A nanobody against an OmpA-like domain

The binder in this example covers one face of a helix, the lysine-bearing loop that follows it, and a neighboring stretch where a second helix runs out into another lysine-rich loop. This surface belongs to an OmpA-like domain-containing protein from Pseudobdellovibrionaceae, and the sequence shown may represent only one domain of it.

Target sequence: MKMFTPVLVALAFAVSAHAWTTTQDAADRLGASQVKEVSFDKNSDKLSDAQKAEIRMAIQEAAQKGKIDEVKVLAWSDKEYPSENGKQTKAEVGLAKNRIKYLKSFLKEELKVKSIDTHNMAERPNSLEKMFNTSDAKVKNTTEASGAAPTAGNTGLFDLKAQASKGVVMVFLKR

Starting nanobody: EVQLVESGGGLVQAGGSLRLSCVASGITIEDSMLAWYRQPPGNERDWVATILGKSISYADSVKGRFTVSRDNAKNTLYLQMNSLEPEDTATYYCWDNFDDIWGQGTLVTVSS

Here is the predicted structure of the unmutated complex.
């Protein structure tokens, strides 16, 4: 009879209690110091004052650890990240673009962030972006691989959560 | 050119108070993310407080005793230090995160 061991189970459970979100995993793989995910109402490109305060706090928390190098902004339409051959409508791509514009304006004009990189999650990287491993291609591919950008065709019974109508702000420190 | 100049350091007895100033030039402090750090003798530099817009955050070790404020007309950041303890002895620096500019520091010595 093997005594494996409430202690081993308790240690594994304690470690598991700090499980990462898919967005946090994507941020970690990209080397971000802090990350904040915010939700948009359908057809809206605005955030509440509470959500803006959460972004501000993420910036301040990162700044405790070092000089902020850049901030990356990701935004979705009201649809999931497109599959390899999928396309979203001009209206859906435009909604994600407007969400990026809102977040960039907030970061630049209210928070005075100087370097902002943007990623429209209503579009996949094109072949040239993939070939040259552009920043946009790297961000989108890493976010998808982490499970933070599941595609519309990946909506099986086990993946029922909405993975759209959101923005992600990632904060990077100067090395 | 951005410059930060700290002043107001000195010798104070435990339980006392002191106000540090950081005068900025080349930036508008209201538009900057500014921080106070301190370096105790023989130790690494520690974060004390950060101000960004209207939001201020403090290290747990100074919360309730230290207060950050600024005077936009004088382009000056302040650190009000109350209930000082010997472990608060350090050289205090202000830092502009966005430009990565440090002041020269001002020494605070808290005697028992």
């Amino acid at each position: 009879m093997k005594m494996f061991t409430p202690v081993l189970v308790a240690l594994a459970f304690a470690v598991s209690a700090h499980a990462w979100t898919t967005t946090q995993d994507a941020a970690d793989r990209l080397g971000a110091s802090q990350v904040k995910e915010v939700s948009f109402d359908k057809n809206s490109d605005k955030l509440s004052d509470a959500q803006k305060a959460e972004i501000r706090m993420a910036i301040q928390e990162a700044a405790q650890k070092g000089k902020i190098d850049e901030v990356k902004v990701l935004a979705w339409s009201d649809k999931e990240y497109p599959s390899e051959n999928g396309k979203q409508t001009k209206a859906e791509v435009g909604l994600a673009k407007n969400r990026i514009k809102y977040l960039k304006s907030f970061l630049k004009e209210e928070l005075k962030v100087k370097s902002i990189d943007t990623h429209n999650m209503a579009e996949r990287p094109n072949s040239l972006e993939k070939m040259f491993n552009t920043s946009d291609a790297k961000v989108k591919n890493t976010t998808e691989a982490s499970g933070a950008a599941p595609t519309a065709g990946n909506t099986g019974l086990f993946d029922l959560k909405a993975q759209a109508s959101k923005g992600v702000v990632m904060v990077f420190l100067k090395r | 050119e951005v410059q930060l100049v700290e002043s107001g350091g000195g010798l104070v007895q435990a339980g006392g108070s002191l106000r540090l100033s950081c005068v900025a030039s080349g930036i508008t402090i209201e538009d900057s993310m500014l921080a106070w750090y301190r370096q105790p003798p023989g130790n690494e530099r520690d974060w004390v407080a950060t101000i960004l817009g209207k939001s201020i955050s403090y290290a747990d070790s100074v919360k309730g005793r230290f207060t950050v404020s600024r005077d936009n007309a004088k382009n000056t950041l302040y650190l009000q230090m109350n209930s000082l303890e010997p472990e608060d002895t350090a050289t205090y620096y202000c830092w502009d995160n966005f430009d990565d500019i440090w002041g020269q520091g001002t020494l605070v010595t808290v005697s028992s």

All structures here are computed, and each gain or loss reflects a prediction rather than a measured affinity. Residues are numbered sequentially along each chain, not by an antibody convention. Mutations are always in the binder, and each mutant is compared with the template, the best design so far.

In the starting model, the binder's M33 (CDR1), L52 and S55 (CDR2), and framework residues Y37 and W47 line the target helix from R56 to Q64. CDR3 lies along the target's G66 to I68 loop and reaches toward K112 and K114, while the binder's D31 forms a salt bridge with K112.

1. F98D with D100E, both in CDR3, gives a large predicted loss. In the template, the binder's F98 rests against the target's K112 and K114 and hydrogen-bonds to K67 through its backbone, while D100 lies against K67. The mutant cannot be placed reliably on the target. Extra negative charge might seem to suit these lysines, but aspartate probably cannot replace a ring lying along their hydrocarbon stems. The longer side chain at position 100 may also contribute.

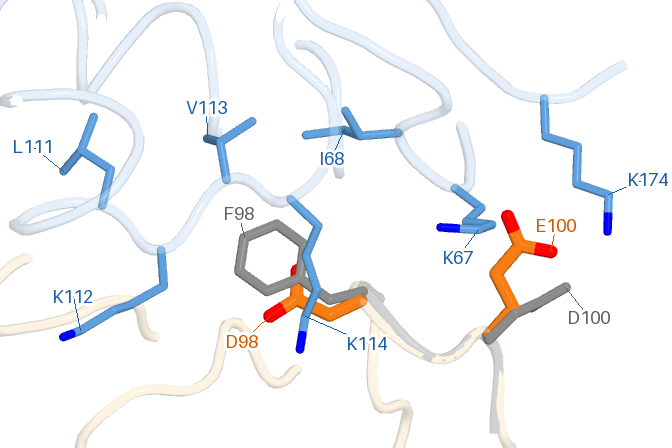
F98D and D100E laid onto the template's pose near target K67, K112 and K114, with old side chains gray, new ones orange and target residues blue. Only one of the repeated predictions is pictured each time, with dashes for its possible hydrogen bonds; the discussion ignores those that don't recur across predictions.

2. The CDR2 pair L52H and S57H is predicted to be strongly deleterious. The binder's L52 sits against I59 and Q60 of the target helix, whereas S57 only grazes Q60. With the histidines, no dependable binding mode emerges. A polar ring may be a poor substitute for leucine beside I59, although the two mutations cannot be judged separately.

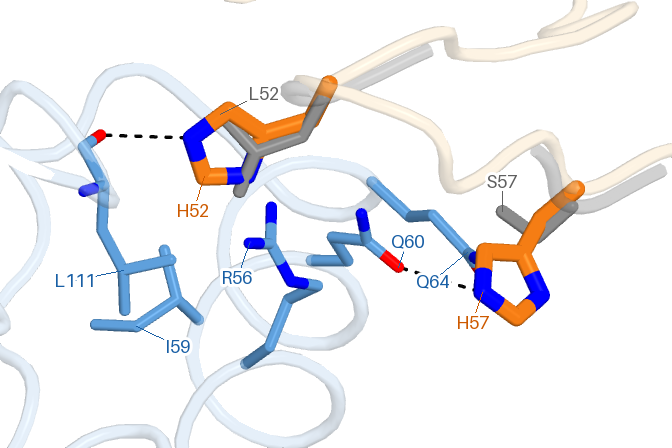
L52H and S57H beside target R56, I59, Q60 and Q64.

3. Predicted affinity is much lower for L52P with F98L. These mutations alter the binder's contacts with both the target helix and the K112 loop, and the resulting complex is too uncertain to interpret. Both new residues are nonpolar, which suggests that hydrophobicity alone is insufficient. Proline restricts the CDR2 backbone and leucine lacks the flat face of phenylalanine, and either could be responsible.

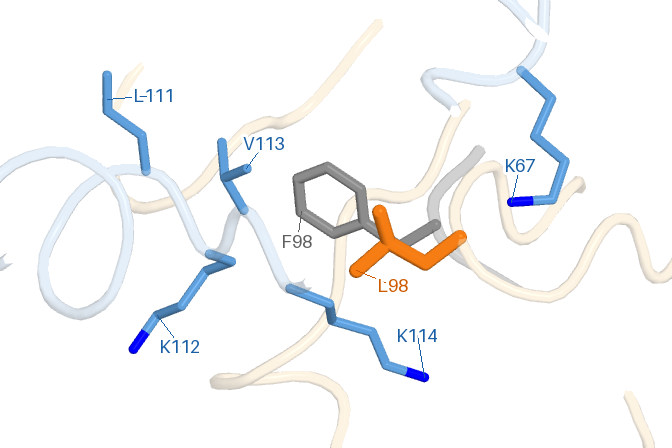
F98L among target K67 and L111 to K114.

4. D99G with D100Y is expected to hurt badly. The binder's D99 makes only a glancing contact with the target's K114, and D100 lies against K67. The mutant has no well-defined position on the target. It loses two negative charges facing a basic surface, and glycine may also loosen CDR3.

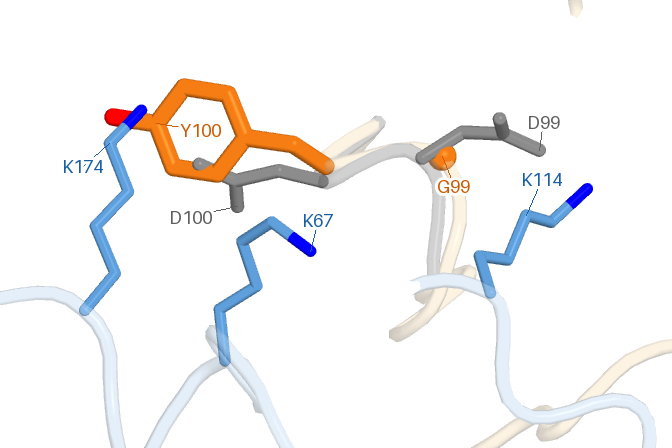
D99G and D100Y laid onto the template's pose near target K67, K114 and K174.

5. L52R alone produces a large predicted loss. The leucine contacts with the target's I59 and Q60 give way to an unreliable model of the complex. Arginine would bring a long, charged side chain to a partly nonpolar patch near the target's own R56. Together with the histidine and proline mutants, this suggests that the site favors a nonpolar side chain of leucine's shape.

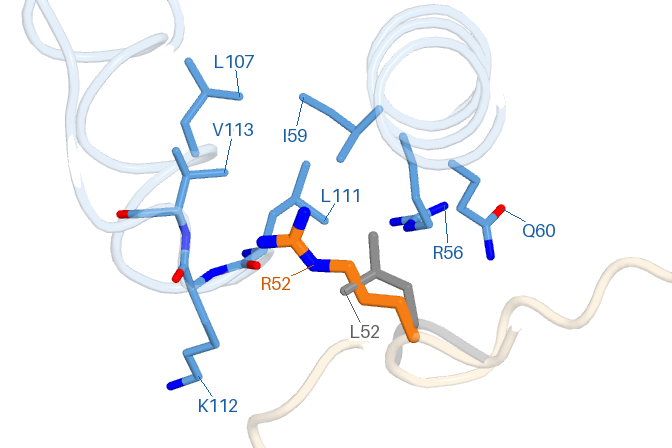
L52R laid onto the template's pose near target R56, I59, Q60 and L111.

6. D31S, in CDR1, is expected to reduce affinity. Serine still touches the target's K112 but cannot form the salt bridge that aspartate makes. Elsewhere, the binder's S55 loses a hydrogen bond to Q60, and F98 gains contact with V113. The missing charge pair is the simplest explanation for this plain but less severe loss.

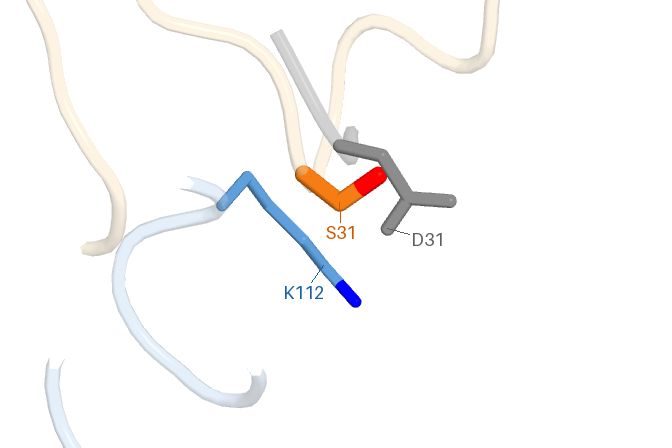
D31S beside target K112.

7. Combining D31S with D99Q is also predicted to be deleterious. The salt bridge to the target's K112 again disappears, and Q99 gives up the faint contact with K114. The binder's F98 again reaches V113, while L52 loses touch with I59. Since D31S alone gives a similar result, there is little sign that D99Q either rescues or worsens it.

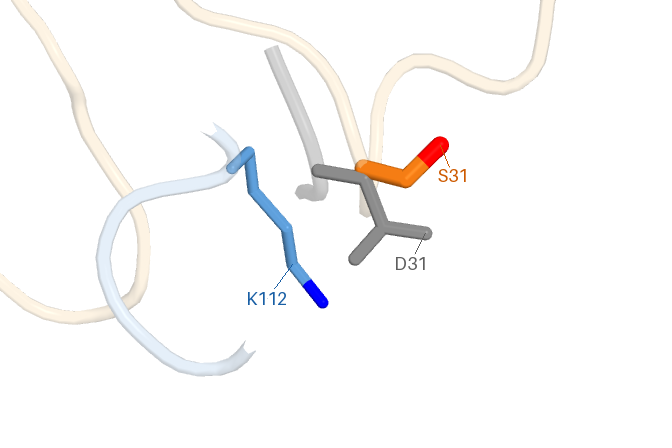
D31S, from the double mutant, next to target K112.

8. D31E with N97Q is expected to reduce affinity sharply. In the template, the binder's D31 pairs with the target's K112, while N97 lies against K67 and hydrogen-bonds to the backbone of G66 and I68. The mutant yields no trustworthy complex. Each mutation keeps its functional group but adds a methylene, so reach seems to matter. Backbone partners have little freedom to adjust, which makes N97Q a plausible but unproven cause.

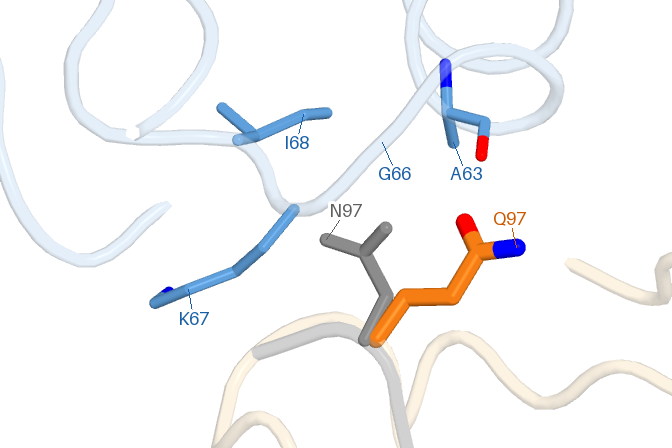
N97Q laid onto the template's pose beside target A63, G66, K67 and I68.

9. M33L with S57T gives a predicted gain. The binder's M33 touches the target's I59, A63 and I68, whereas L33 keeps only A63. In CDR2, T57 trades serine's marginal contact with Q60 for packing against the target's M57, and F98 picks up V113. Threonine's methyl group may suit the methionine, and leucine has less flexibility to lose on binding, but neither mutation is tested alone. Both enter the template.

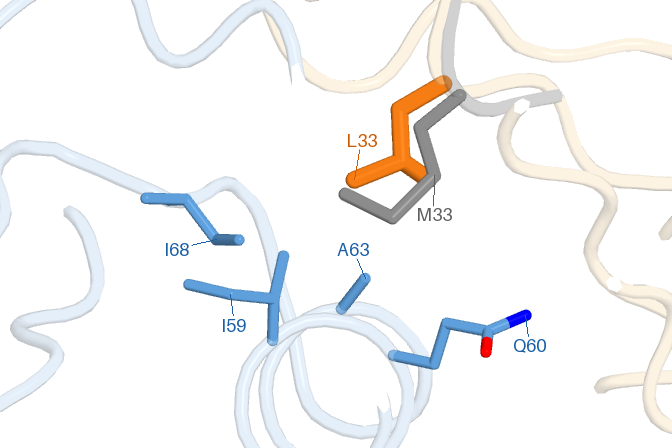
M33L facing target I59, Q60, A63 and I68.

10. A large predicted loss follows from L33R with N97R. The template's L33 rests on the target's A63, and N97 bonds to the backbone of the adjacent loop. With the arginines, the model finds no convincing arrangement. Both are probably too long for these close contacts, and they add positive charge near the target's K67.

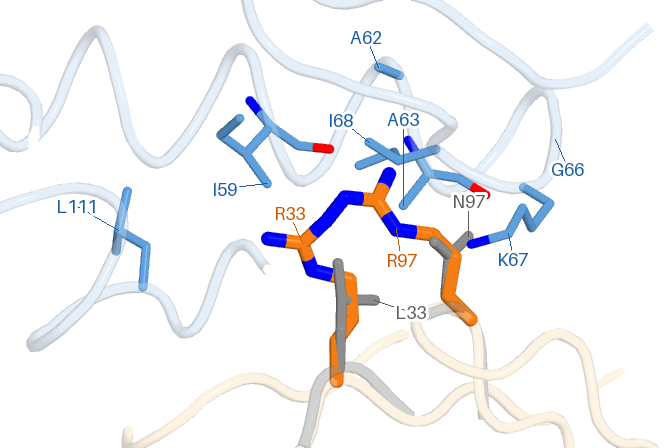
L33R and N97R laid onto the template's pose near target I59, A63 and G66 to I68.

11. D100Q by itself is predicted to be strongly deleterious. The binder's D100 simply lies against the target's K67, yet without it the complex can no longer be modelled with confidence. That modest contact does not explain so large an effect. Aspartate may offer favorable charge or help shape CDR3, and since the glutamate and tyrosine mutants also fare badly, its short length may matter too.

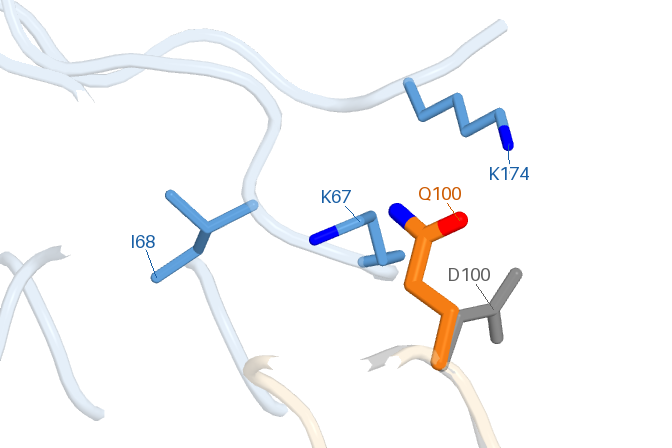
D100Q laid onto the template's pose near target K67, I68 and K174.

12. G53Q, in CDR2, is expected to enhance affinity. Glycine makes no consistent contact, whereas Q53 lies against the target's E110 and L111 and hydrogen-bonds to the E110 backbone. Glutamine appears long enough to reach the end of this helix, where its amide can meet an exposed carbonyl. The mutation is carried forward.

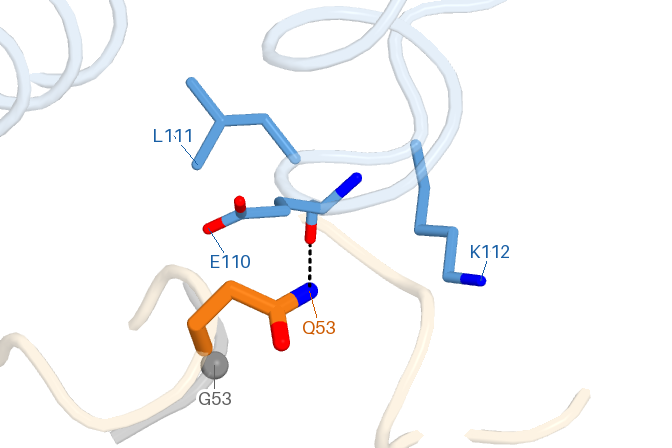
G53Q beside target E110, L111 and K112.

13. Predicted affinity is higher with F98W and D99M. The binder's W98 keeps phenylalanine's contacts with the target's K112, V113 and K114 and extends to I59 and I68. It loses the backbone hydrogen bond to K67 but gains a bond to the backbone of L111. D99, which in this template forms a salt bridge with K114, becomes a methionine that only brushes it, while Q53 gains a hydrogen bond to R56. The indole plausibly fills the space between the target's helix and loops while supplying a hydrogen-bond donor, though its effect is not isolated. Both mutations join the template.

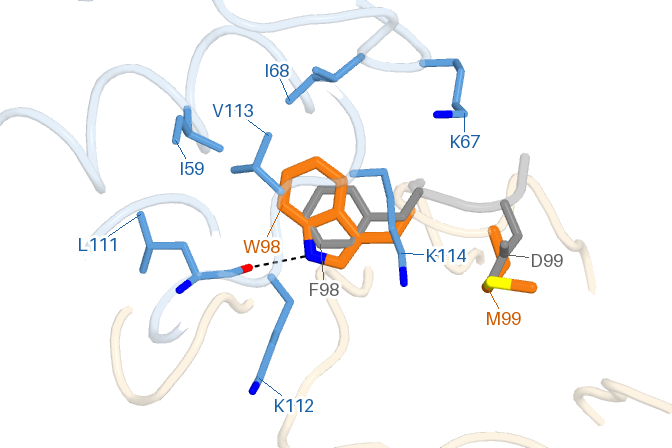
F98W and D99M among target I59, K67, I68 and L111 to K114.

14. N97A with D100Y is expected to hurt severely. The template's N97 bonds to the backbone of the target's G66 and I68, and to K67 through its own backbone, while D100 also touches K67. The mutant's placement is uncertain. Alanine cannot make the side-chain hydrogen bonds, but D100Q has shown that changing position 100 can be enough for such a loss.

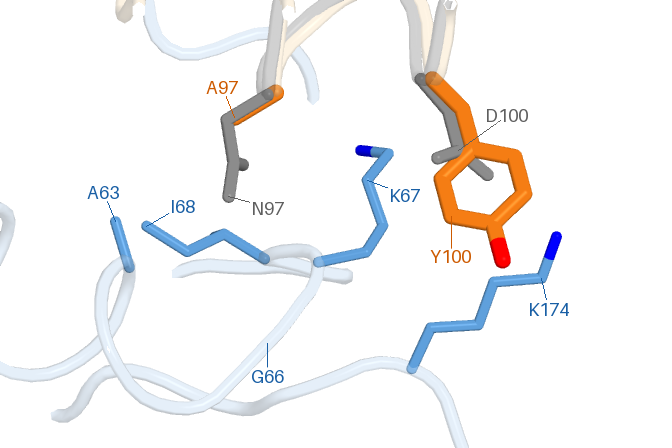
N97A and D100Y laid onto the template's pose near target G66, K67, I68 and K174.

15. W95E, in CDR3, is predicted to be neutral. Tryptophan covers the target's G66 and K67, whereas glutamate makes no lasting contact. The binder's Y37 gains a hydrogen bond to the A63 backbone, and Q53 loses its bond to R56. The tryptophan contact may be dispensable, or its loss may be offset by negative charge near the lysines. The template keeps W95.

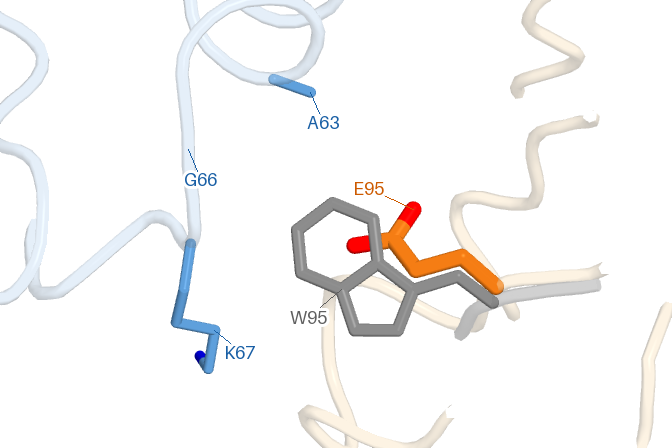
W95E near target A63, G66 and K67.

The best design is mutant 13, which carries M33L, G53Q, S57T, F98W and D99M. Its interface is modelled with confidence, and its predicted affinity is much higher than that of the starting nanobody.

Final nanobody: EVQLVESGGGLVQAGGSLRLSCVASGITIEDSLLAWYRQPPGNERDWVATILQKSITYADSVKGRFTVSRDNAKNTLYLQMNSLEPEDTATYYCWDNWMDIWGQGTLVTVSS

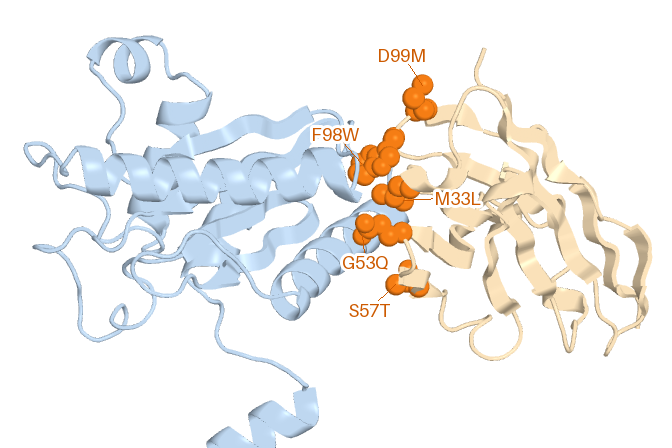
The final complex, with the target pale blue, the binder pale orange and side chains that differ from the start shown as orange spheres.

The predictions favor a binder that fits nonpolar side chains against this target's helices and hydrogen-bonds to its exposed backbone. Binder position 98 suits a large aromatic residue reaching the target's I59, I68 and K112 to K114, and position 52 favors leucine against I59, Q60 and L111. Leucine at 33 and threonine at 57, favored as a pair, meet A63 and M57. Glutamine at 53 reaches the E110 backbone, and asparagine at 97 fits the backbone of G66 and I68, although it is never varied alone. The binder's Y37, W47 and S55 contact Q64 and Q60 but remain untested.

Beside the target's lysines, the models prefer aspartate at binder positions 31 and 100, even though D31 touches K112 without a salt bridge in the final complex. Positions 95 and 99 appear more tolerant. The changes to avoid are arginine at 52, serine at 31 and replacement of D100 and, on the weaker evidence of double mutants, arginine at 33, a smaller residue at 98 or a change of length at 97.